# A nanobody against a darcynin family protein

A phenylalanine on a β-strand marks this site, offering a binder both an aromatic ring and a backbone to pair with. Beside it runs a helical stretch rich in arginine and small hydrophobic residues. The target is a darcynin family protein from Streptomycetaceae.

Target sequence: MTYTILLTCDFAPSWLAFSRAERKRYRAEHVLPVFARHAGRITARFYDSESFHAEFSDLIRLETERLEHYFLLIEELRDCPLLVEGHVELRESFIAVENGYRVIPEAVLGTPTDTAARRSTDKELI

Starting nanobody: QVQLVESGGGSVQAGGSLRLSCAASGQTFNIEIFGWFRQAPGKEREGVAALYPEYGITYYADSVKGRFTVSLDNAKNTVYLQMNSLKPEDTALYYCAAMLDDEDEGSINEFFAYWGQGTQVTVSA

Predicted complex (target, then binder):
């Protein structure tokens, strides 16, 4: 069974005030190691919004066979300086199962543009 | 647009050393991260080491810290994994992987989108 997790992020003014080079260095030092630690068990896809020039994704799609890996990753991510210092906030997470439409009716059909379906699923996640 | 080819795998006795190589070709100037991964029979794939060439930042799994070293030869576009003090539990298929830095806005960037075919390391007691 494959779980898909969608994370949305909000950027604080403090993050956007860094230079492009400073954001890339910060990401490489503090953020990417968290994802690298789990990359054998979690695939991650980063989506960058055209509106922000943030050098960090406002939407992250994760895939894993076991939710335990996601929970470990998210705990490590919340402890990294990016989130602890308030430069980025994790706003929402959505969890779906592969073929969850047949089992759980709110499943995502493989496109990030289905925001209305996301809201229905979001009420079930807490 | 990047191809990765591993080499250097083989059999060695416990306490021995091996050096794995991963030659990168294609659009290698965009590689942001090189990674080494391994998968033992019946286990999930795990991260072993990573290298961020632009900043010289390295990461190692706790199980290999102090024994394994990742490095890069920019002239050859080749990343190495030096494995010392090998143990039977290091027996696995070892993979090289890469993440590219796509600077276009609105792009989708998969963490470790490119993988080699793997090279077998076997450590006998």
């Amino acid at each position: 069974m494959t779980y898909t997790i969608l994370l949305t992020c909000d950027f604080a003014p403090s993050w956007l005030a860094f230079s492009r080079a400073e954001r890339k260095r910060y990401r490489a030092e503090h953020v990417l190691p968290v994802f690298a630690r789990h990359a054998g068990r979690i695939t991650a896809r980063f989506y960058d919004s055209e509106s922000f020039h943030a050098e960090f994704s406002d939407l992250i799609r994760l895939e894993t066979e076991r939710l335990e890996h996601y929970f470990l990753l998210i705990e490590e991510l919340r402890d990294c300086p990016l989130l602890v210092e308030g430069h980025v906030e994790l706003r929402e997470s959505f969890i779906a199962v592969e073929n969850g439409y047949r089992v759980i009716p709110e499943a995502v059909l493989g496109t990030p543009t289905d925001t209305a379906a996301r809201r229905s699923t979001d009420k079930e996640l807490i | 647009q990047v191809q990765l080819v591993e080499s250097g795998g083989g059999s060695v006795q416990a306490g021995g050393s091996l050096r794995l190589s991963c030659a990168a070709s294609g659009q290698t100037f965009n590689i942001e991260i090189f990674g080494w991964f391994r998968q033992a029979p019946g286990k999930e794939r795990e991260g072993v080491a990573a290298l961020y060439p632009e900043y010289g930042i390295t990461y190692y799994a706790d199980s290999v810290k102090g024994r394994f070293t990742v490095s890069l030869d920019n002239a050859k576009n080749t990343v190495y994994l030096q494995m010392n003090s090998l143990k039977p539990e290091d027996t696995a298929l070892y993979y090289c992987a890469a993440m590219l830095d796509d600077e276009d806005e609105g792009s989708i960037n998969e963490f470790f989108a490119y993988w080699g075919q793997g090279t077998q390391v076997t450590v006998s007691a």

All structures here are computed, and the effect of each replacement is deduced from a prediction rather than measured. Numbering is sequential along each chain, with no antibody scheme applied. Replacements are always in the binder, and each variant is compared with the template, the best design so far.

## 1. D101N, S107R, F112R

In the binder's CDR3, D101 forms a salt bridge with target K24, S107 pairs its backbone with target D48, and F112 rests on target A36 and A39. Together, the replacements produce much looser predicted binding.

The variant finds no reliable placement. Losing an acid beside lysine and putting a charge on an alanine patch are both plausible causes.

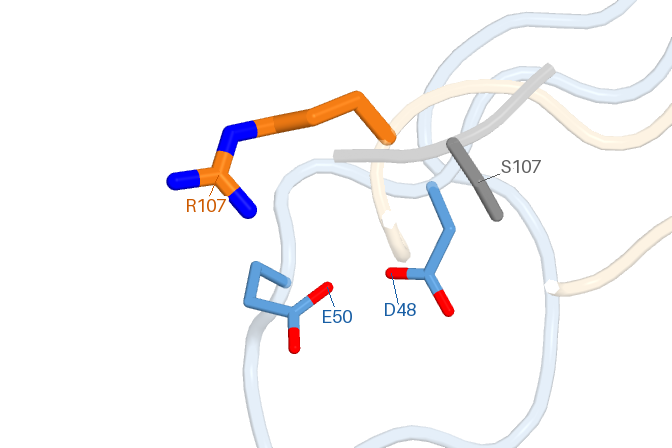
S107R near target D48 and E50, with the old side chain gray, the new one orange and target residues blue. Here and below, any dashes link polar atoms that lie close in one sampled model; the text goes by what most predictions agree on, which may be fewer bonds.

## 2. Y52H, S107R, F111Y

Binder Y52, in CDR2, touches target A28 and L32, and S107 pairs with target D48. Binder F111 lies among target L32, F35, A36, A39 and F46, with a backbone hydrogen bond to A44. The computed result is an improvement, and this becomes the template.

H52 keeps A28, R107 has no lasting partner, and Y111 keeps L32, F35 and F46. Elsewhere, binder E54 gains a salt bridge to target K24, and binder Y55 a hydrogen bond to the target's A21 backbone. The benefit may come from this resettling of CDR2, though no single replacement can be credited.

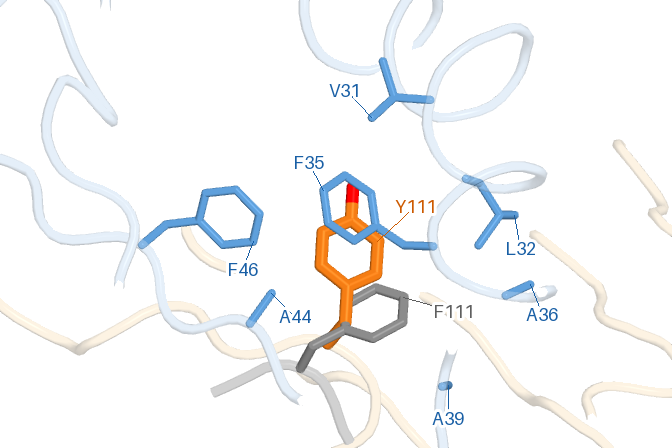
F111Y among target L32, F35, A44 and F46.

## 3. Y55K, Y59R, N109H

In CDR2, Y55 binds the target's A21 backbone and lies against K24 and R25, while Y59 covers target P33, A36 and R37. In CDR3, N109 pairs with the backbone of target F46. This combination is predicted to impair binding severely.

No dependable complex emerges. Both tyrosines become cations beside basic target residues, so repulsion is a reasonable suspect.

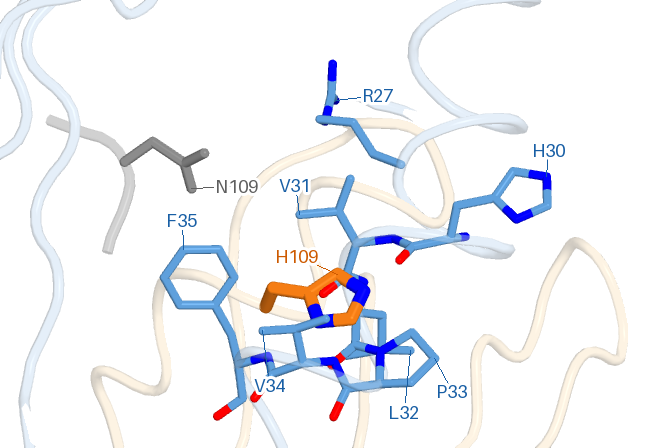
N109H, overlaid on the template's pose, with target residues R27 and H30 to F35.

## 4. E54I, I108T, E110R

Binder E54 and E110 form salt bridges with target K24 and R45 respectively, and binder I108 leans on target R45 and Y47. The variant is modelled to bind far less tightly than the template.

Its position on the target is uncertain. Both acids are gone and one becomes an arginine, which probably suits this positive surface poorly.

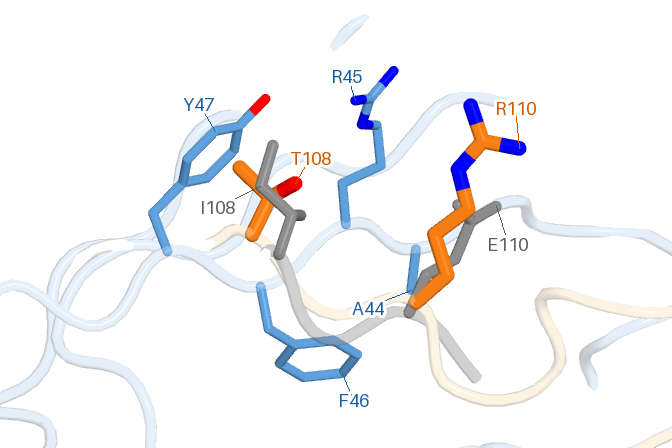
E110R and I108T beside target A44, R45, F46 and Y47.

## 5. D102E

D102, in CDR3, has no consistent partner on the target. For this binder, lengthening it is binding-neutral in the prediction, and the template stays.

E102 also finds no partner, so the extra methylene appears to offer nothing in this setting.

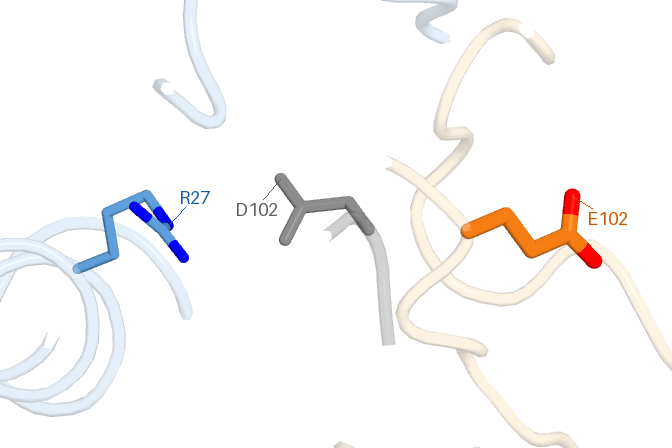
D102E near target R27.

## 6. Y59S, I108E, Y111P

Binder Y59 covers target P33, A36 and R37, I108 touches target R45 and Y47, and Y111 meets target L32, F35 and F46. With these replacements, computed binding drops sharply.

The model cannot settle on a complex. All of the replacements remove hydrophobic surface, and proline may also distort CDR3 beside the target strand.

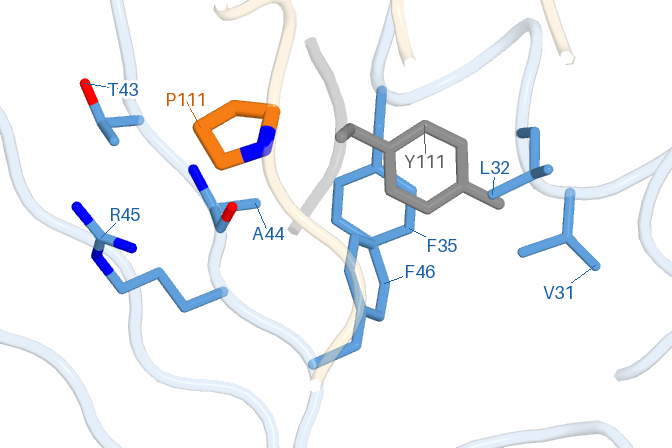
Y111P near target L32, F35, A44 and F46.

## 7. D102E, E103D, E110Q

Within CDR3, D102 is unpartnered, E103 touches target R20, and E110 forms a salt bridge with target R45. The replacements produce tighter predicted binding and are carried forward.

E102 now forms salt bridges with target R20, R23 and R27, and both it and D103 make backbone hydrogen bonds to R20. Q110 stays against R45, while binder R107 gains a salt bridge to target D48. Since D102E alone was neutral, its reach into the arginine cluster seems to depend on one or both accompanying changes.

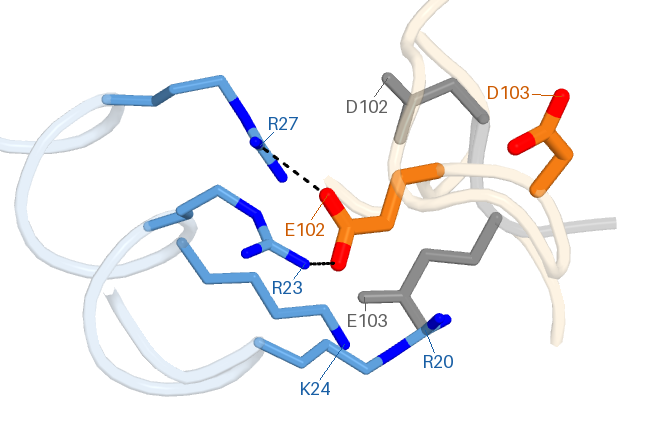
D102E and E103D beside target R20, R23, K24 and R27.

## 8. I33D, Y59N, D101S

Binder I33, in CDR1, contacts target L32. Binder Y59 spans target P33, A36 and R37, and D101 pairs with target K24. The predicted outcome is a setback.

D33 only grazes L32, N59 keeps just P33, and S101 loses its partner. Binder E32 also loses its salt bridge to target R27. Reduced hydrophobic cover and lost charge pairs may both contribute.

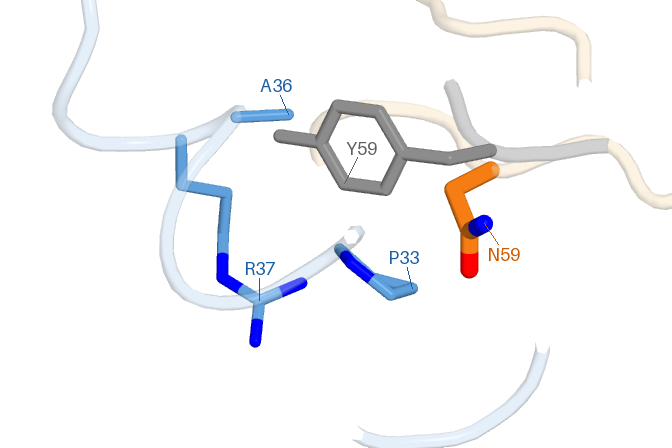
Y59N beside target P33, A36 and R37.

## 9. Q110L

Binder Q110 lies along R45 on the target strand. Its replacement by leucine greatly impairs modelled binding.

L110 contacts target F35 instead, and binder Y59 moves from target A36 and R37 toward A28. Glutamate and glutamine both stay with R45, which suggests that a polar side chain keeps this part of the loop in register, whereas leucine is drawn toward the hydrophobic patch.

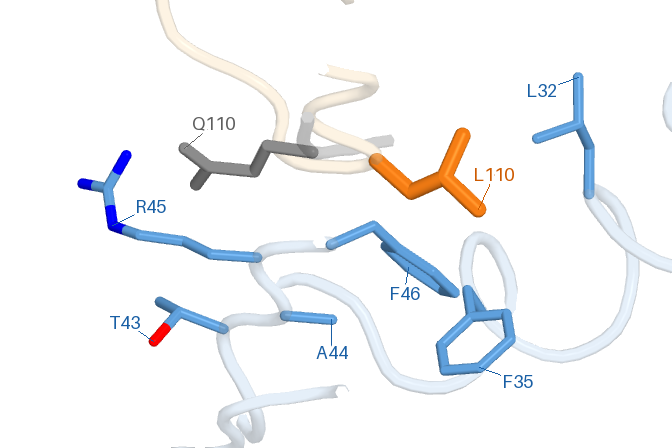
Q110L with target F35, R45 and F46.

## 10. Y55D, I108M, Y111W

Binder Y55 engages target A21, K24 and R25, I108 now touches target R27, and Y111 meets target F35 and F46. The variant is expected to bind far less tightly than the template.

No trustworthy arrangement is found. Tryptophan may be too bulky, or aspartate may not make up for the ring at 55, but the effects cannot be separated.

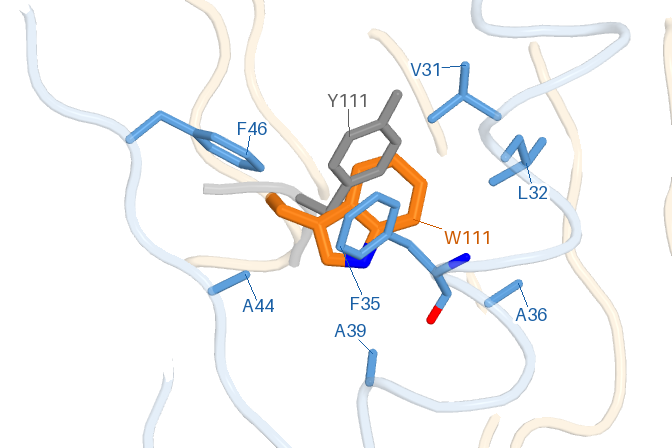
Y111W, overlaid on the template's pose, near target L32, F35 and F46.

## 11. D101M, E105D, Y111M

In CDR3, D101 pairs with target K24, E105 sits near the like charge of target D48, and Y111 contacts target F35 and F46. The set is computed to be binding-neutral and is not retained.

M101 only brushes K24, and D105 makes no lasting contact. M111 fits against target L32, F35, A36 and F46, with a backbone hydrogen bond to A44. A flexible hydrophobic chain can apparently stand in for the ring, although gains and losses may be cancelling.

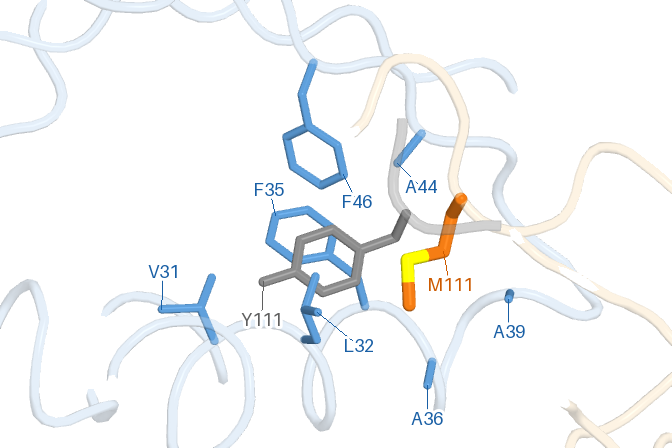
Y111M among target L32, F35, A36, A44 and F46.

## 12. A50V, G106Q, F112L

Binder A50, in CDR2, touches target L32. In CDR3, G106 skims target R23 and F112 covers target A36 and A39. With these replacements, binding falls steeply in the model.

The nanobody shifts. V50 meets target A36 and R37, Q106 grazes target E50, and L112 has no stable contact. Added bulk at 50 or 106, or the missing ring at 112, could displace it.

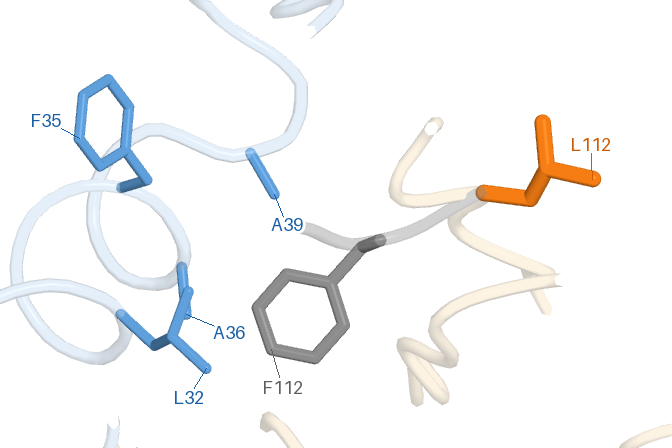
F112L near target L32, F35, A36 and A39.

## 13. Y59N, E102L, N109G

Binder Y59 covers target P33, A36 and R37, E102 engages target R20, R23 and R27, and N109 pairs with the target's F46 backbone. The replacements produce much looser predicted binding.

The binder sits differently, with N59 keeping only P33 and L102 lying against F46. G109 preserves the backbone bond. Loss of the acid at the arginine cluster is a likely contributor, though it is not tested alone.

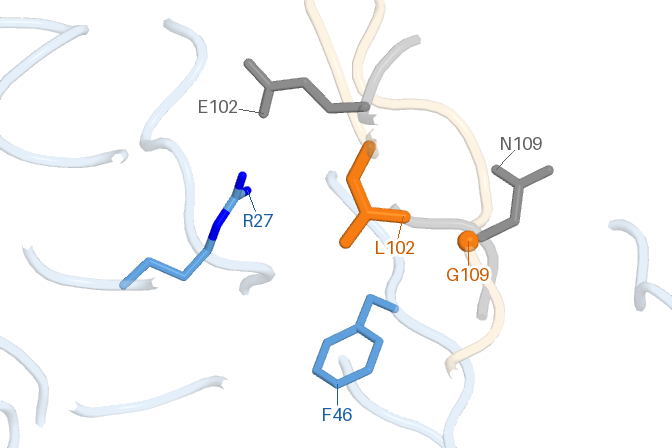
E102L and N109G with target R27 and F46, the template overlaid on the variant's pose.

## 14. I33A

Binder I33, in CDR1, rests on target L32. Trimming it to alanine is a predicted improvement, and the variant becomes the template.

A33 still touches L32. Binder H52 now reaches L32 too, while Y111 gains target R27 and F112 gains target F35. A small nonpolar residue probably lets its neighbours settle around the helix, without the charge that aspartate brought here.

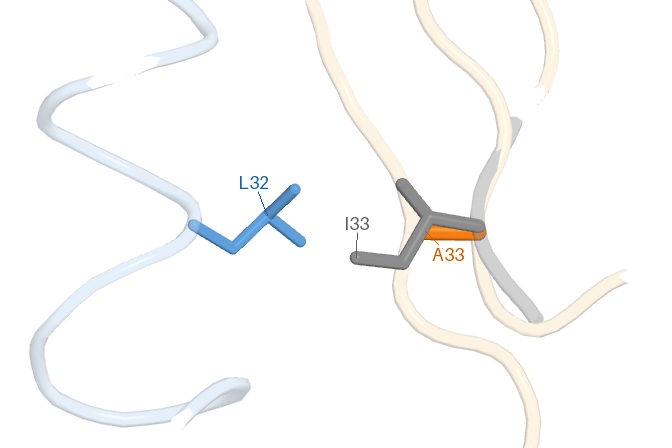
I33A beside target L32.

## 15. N109L

Binder N109 forms a backbone hydrogen bond with target F46. Leucine here leaves computed binding essentially unchanged and is not adopted.

L109 makes the same bond, as glycine did. The contact belongs to the main chain, which plausibly explains the tolerance.

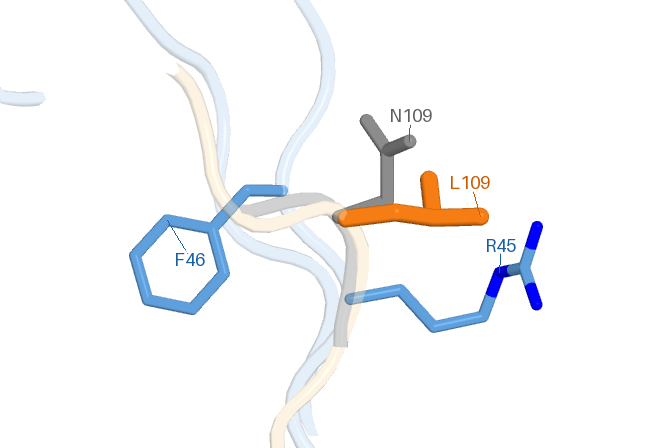
N109L beside target R45 and F46.

## 16. I57A, M99R, Y111R

Binder I57, in CDR2, touches target A28 and E29. In CDR3, M99 lightly meets target R27 and L32, and Y111 lies among target R27, V31, F35 and F46. The variant is predicted to bind far less tightly than the template.

No convincing complex forms. The new arginines would bring positive charge to a hydrophobic patch bordered by target R27, a likely mismatch.

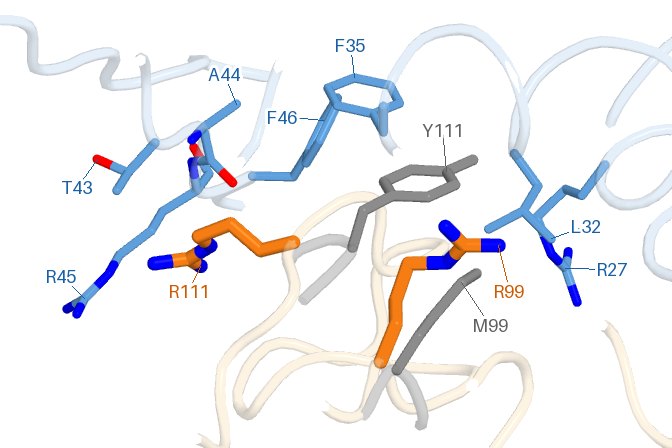
Y111R and M99R, overlaid on the template's pose, near target R27, L32, F35 and F46.

## 17. Y59L

Binder Y59 now contacts target A36 and R37. For this binder, leucine is modelled as binding-neutral, so the template stands.

L59 touches target L32 and P33 instead. It seems to trade one piece of the helix surface for another, so the aromatic ring looks dispensable.

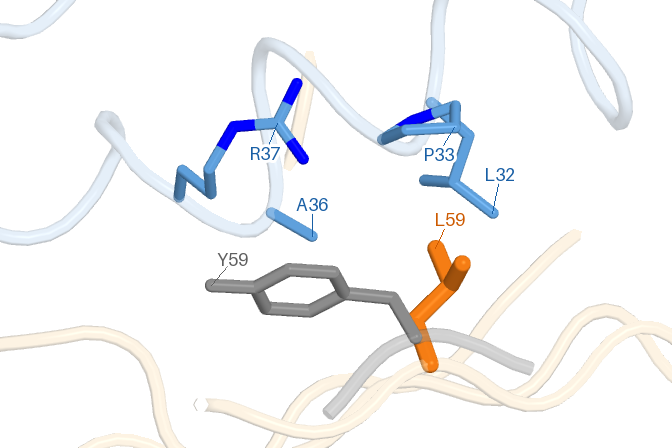
Y59L with target L32, P33, A36 and R37.

## 18. E102S, Q110E, Y111F

Binder E102 engages target R20, R23 and R27, Q110 hydrogen-bonds to target R45, and Y111 contacts target R27, V31, F35 and F46. With these replacements, predicted binding drops.

S102 loses the arginines, and E110 stays against R45 without the hydrogen bond. F111 keeps the tyrosine's partners and adds target L32. The lost salt bridges are the most evident explanation, though they are not isolated.

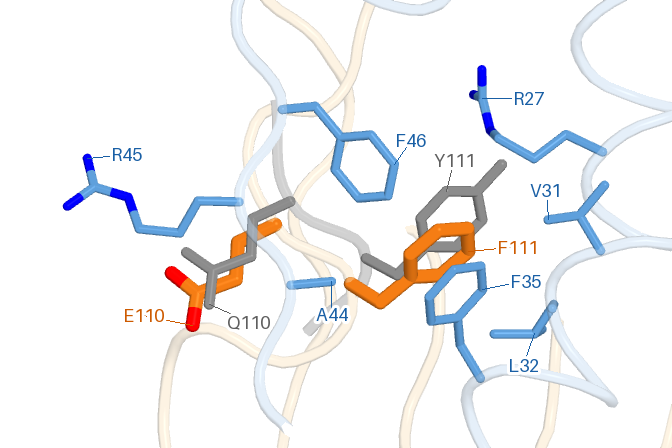
Y111F and Q110E with target R27, F35, R45 and F46.

## What the target asks of a binder

The best design is variant 14, carrying I33A, Y52H, D102E, E103D, S107R, E110Q and F111Y. Its interface is confidently modelled, and its predicted binding is far better than that of the starting nanobody.

Final sequence: QVQLVESGGGSVQAGGSLRLSCAASGQTFNIEAFGWFRQAPGKEREGVAALHPEYGITYYADSVKGRFTVSLDNAKNTVYLQMNSLKPEDTALYYCAAMLDEDDEGRINQYFAYWGQGTQVTVSA

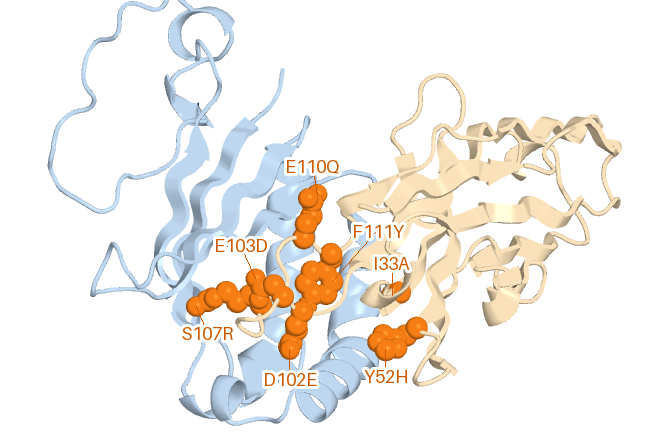
The final complex, with the target pale blue, the binder pale orange and side chains that differ from the start as orange spheres.

The predictions favor acids facing the target's basic helix. Binder E102 serves R20, R23 and R27, while binder E32, E54 and D101 pair with K24 or R27. At the target's acidic D48 and D58, binder R107 supplies the opposite charge.

For the target patch around L32, F35, A36, A39 and F46, they favor hydrophobic cover: tyrosine or perhaps phenylalanine or methionine at binder position 111, phenylalanine at 112, tyrosine or leucine at 59, and a small alanine at 33. Binder Y55 lies against target K24 and R25 and bonds to the A21 backbone. Along the target strand, binder position 109 contributes mainly its backbone, while 110 does best with a polar residue such as glutamine against R45.

The clearest thing to avoid is leucine at 110. Evidence from combined replacements also argues against cations near the basic helix or the hydrophobic patch, small polar residues at 59, and removal of the acid at 102.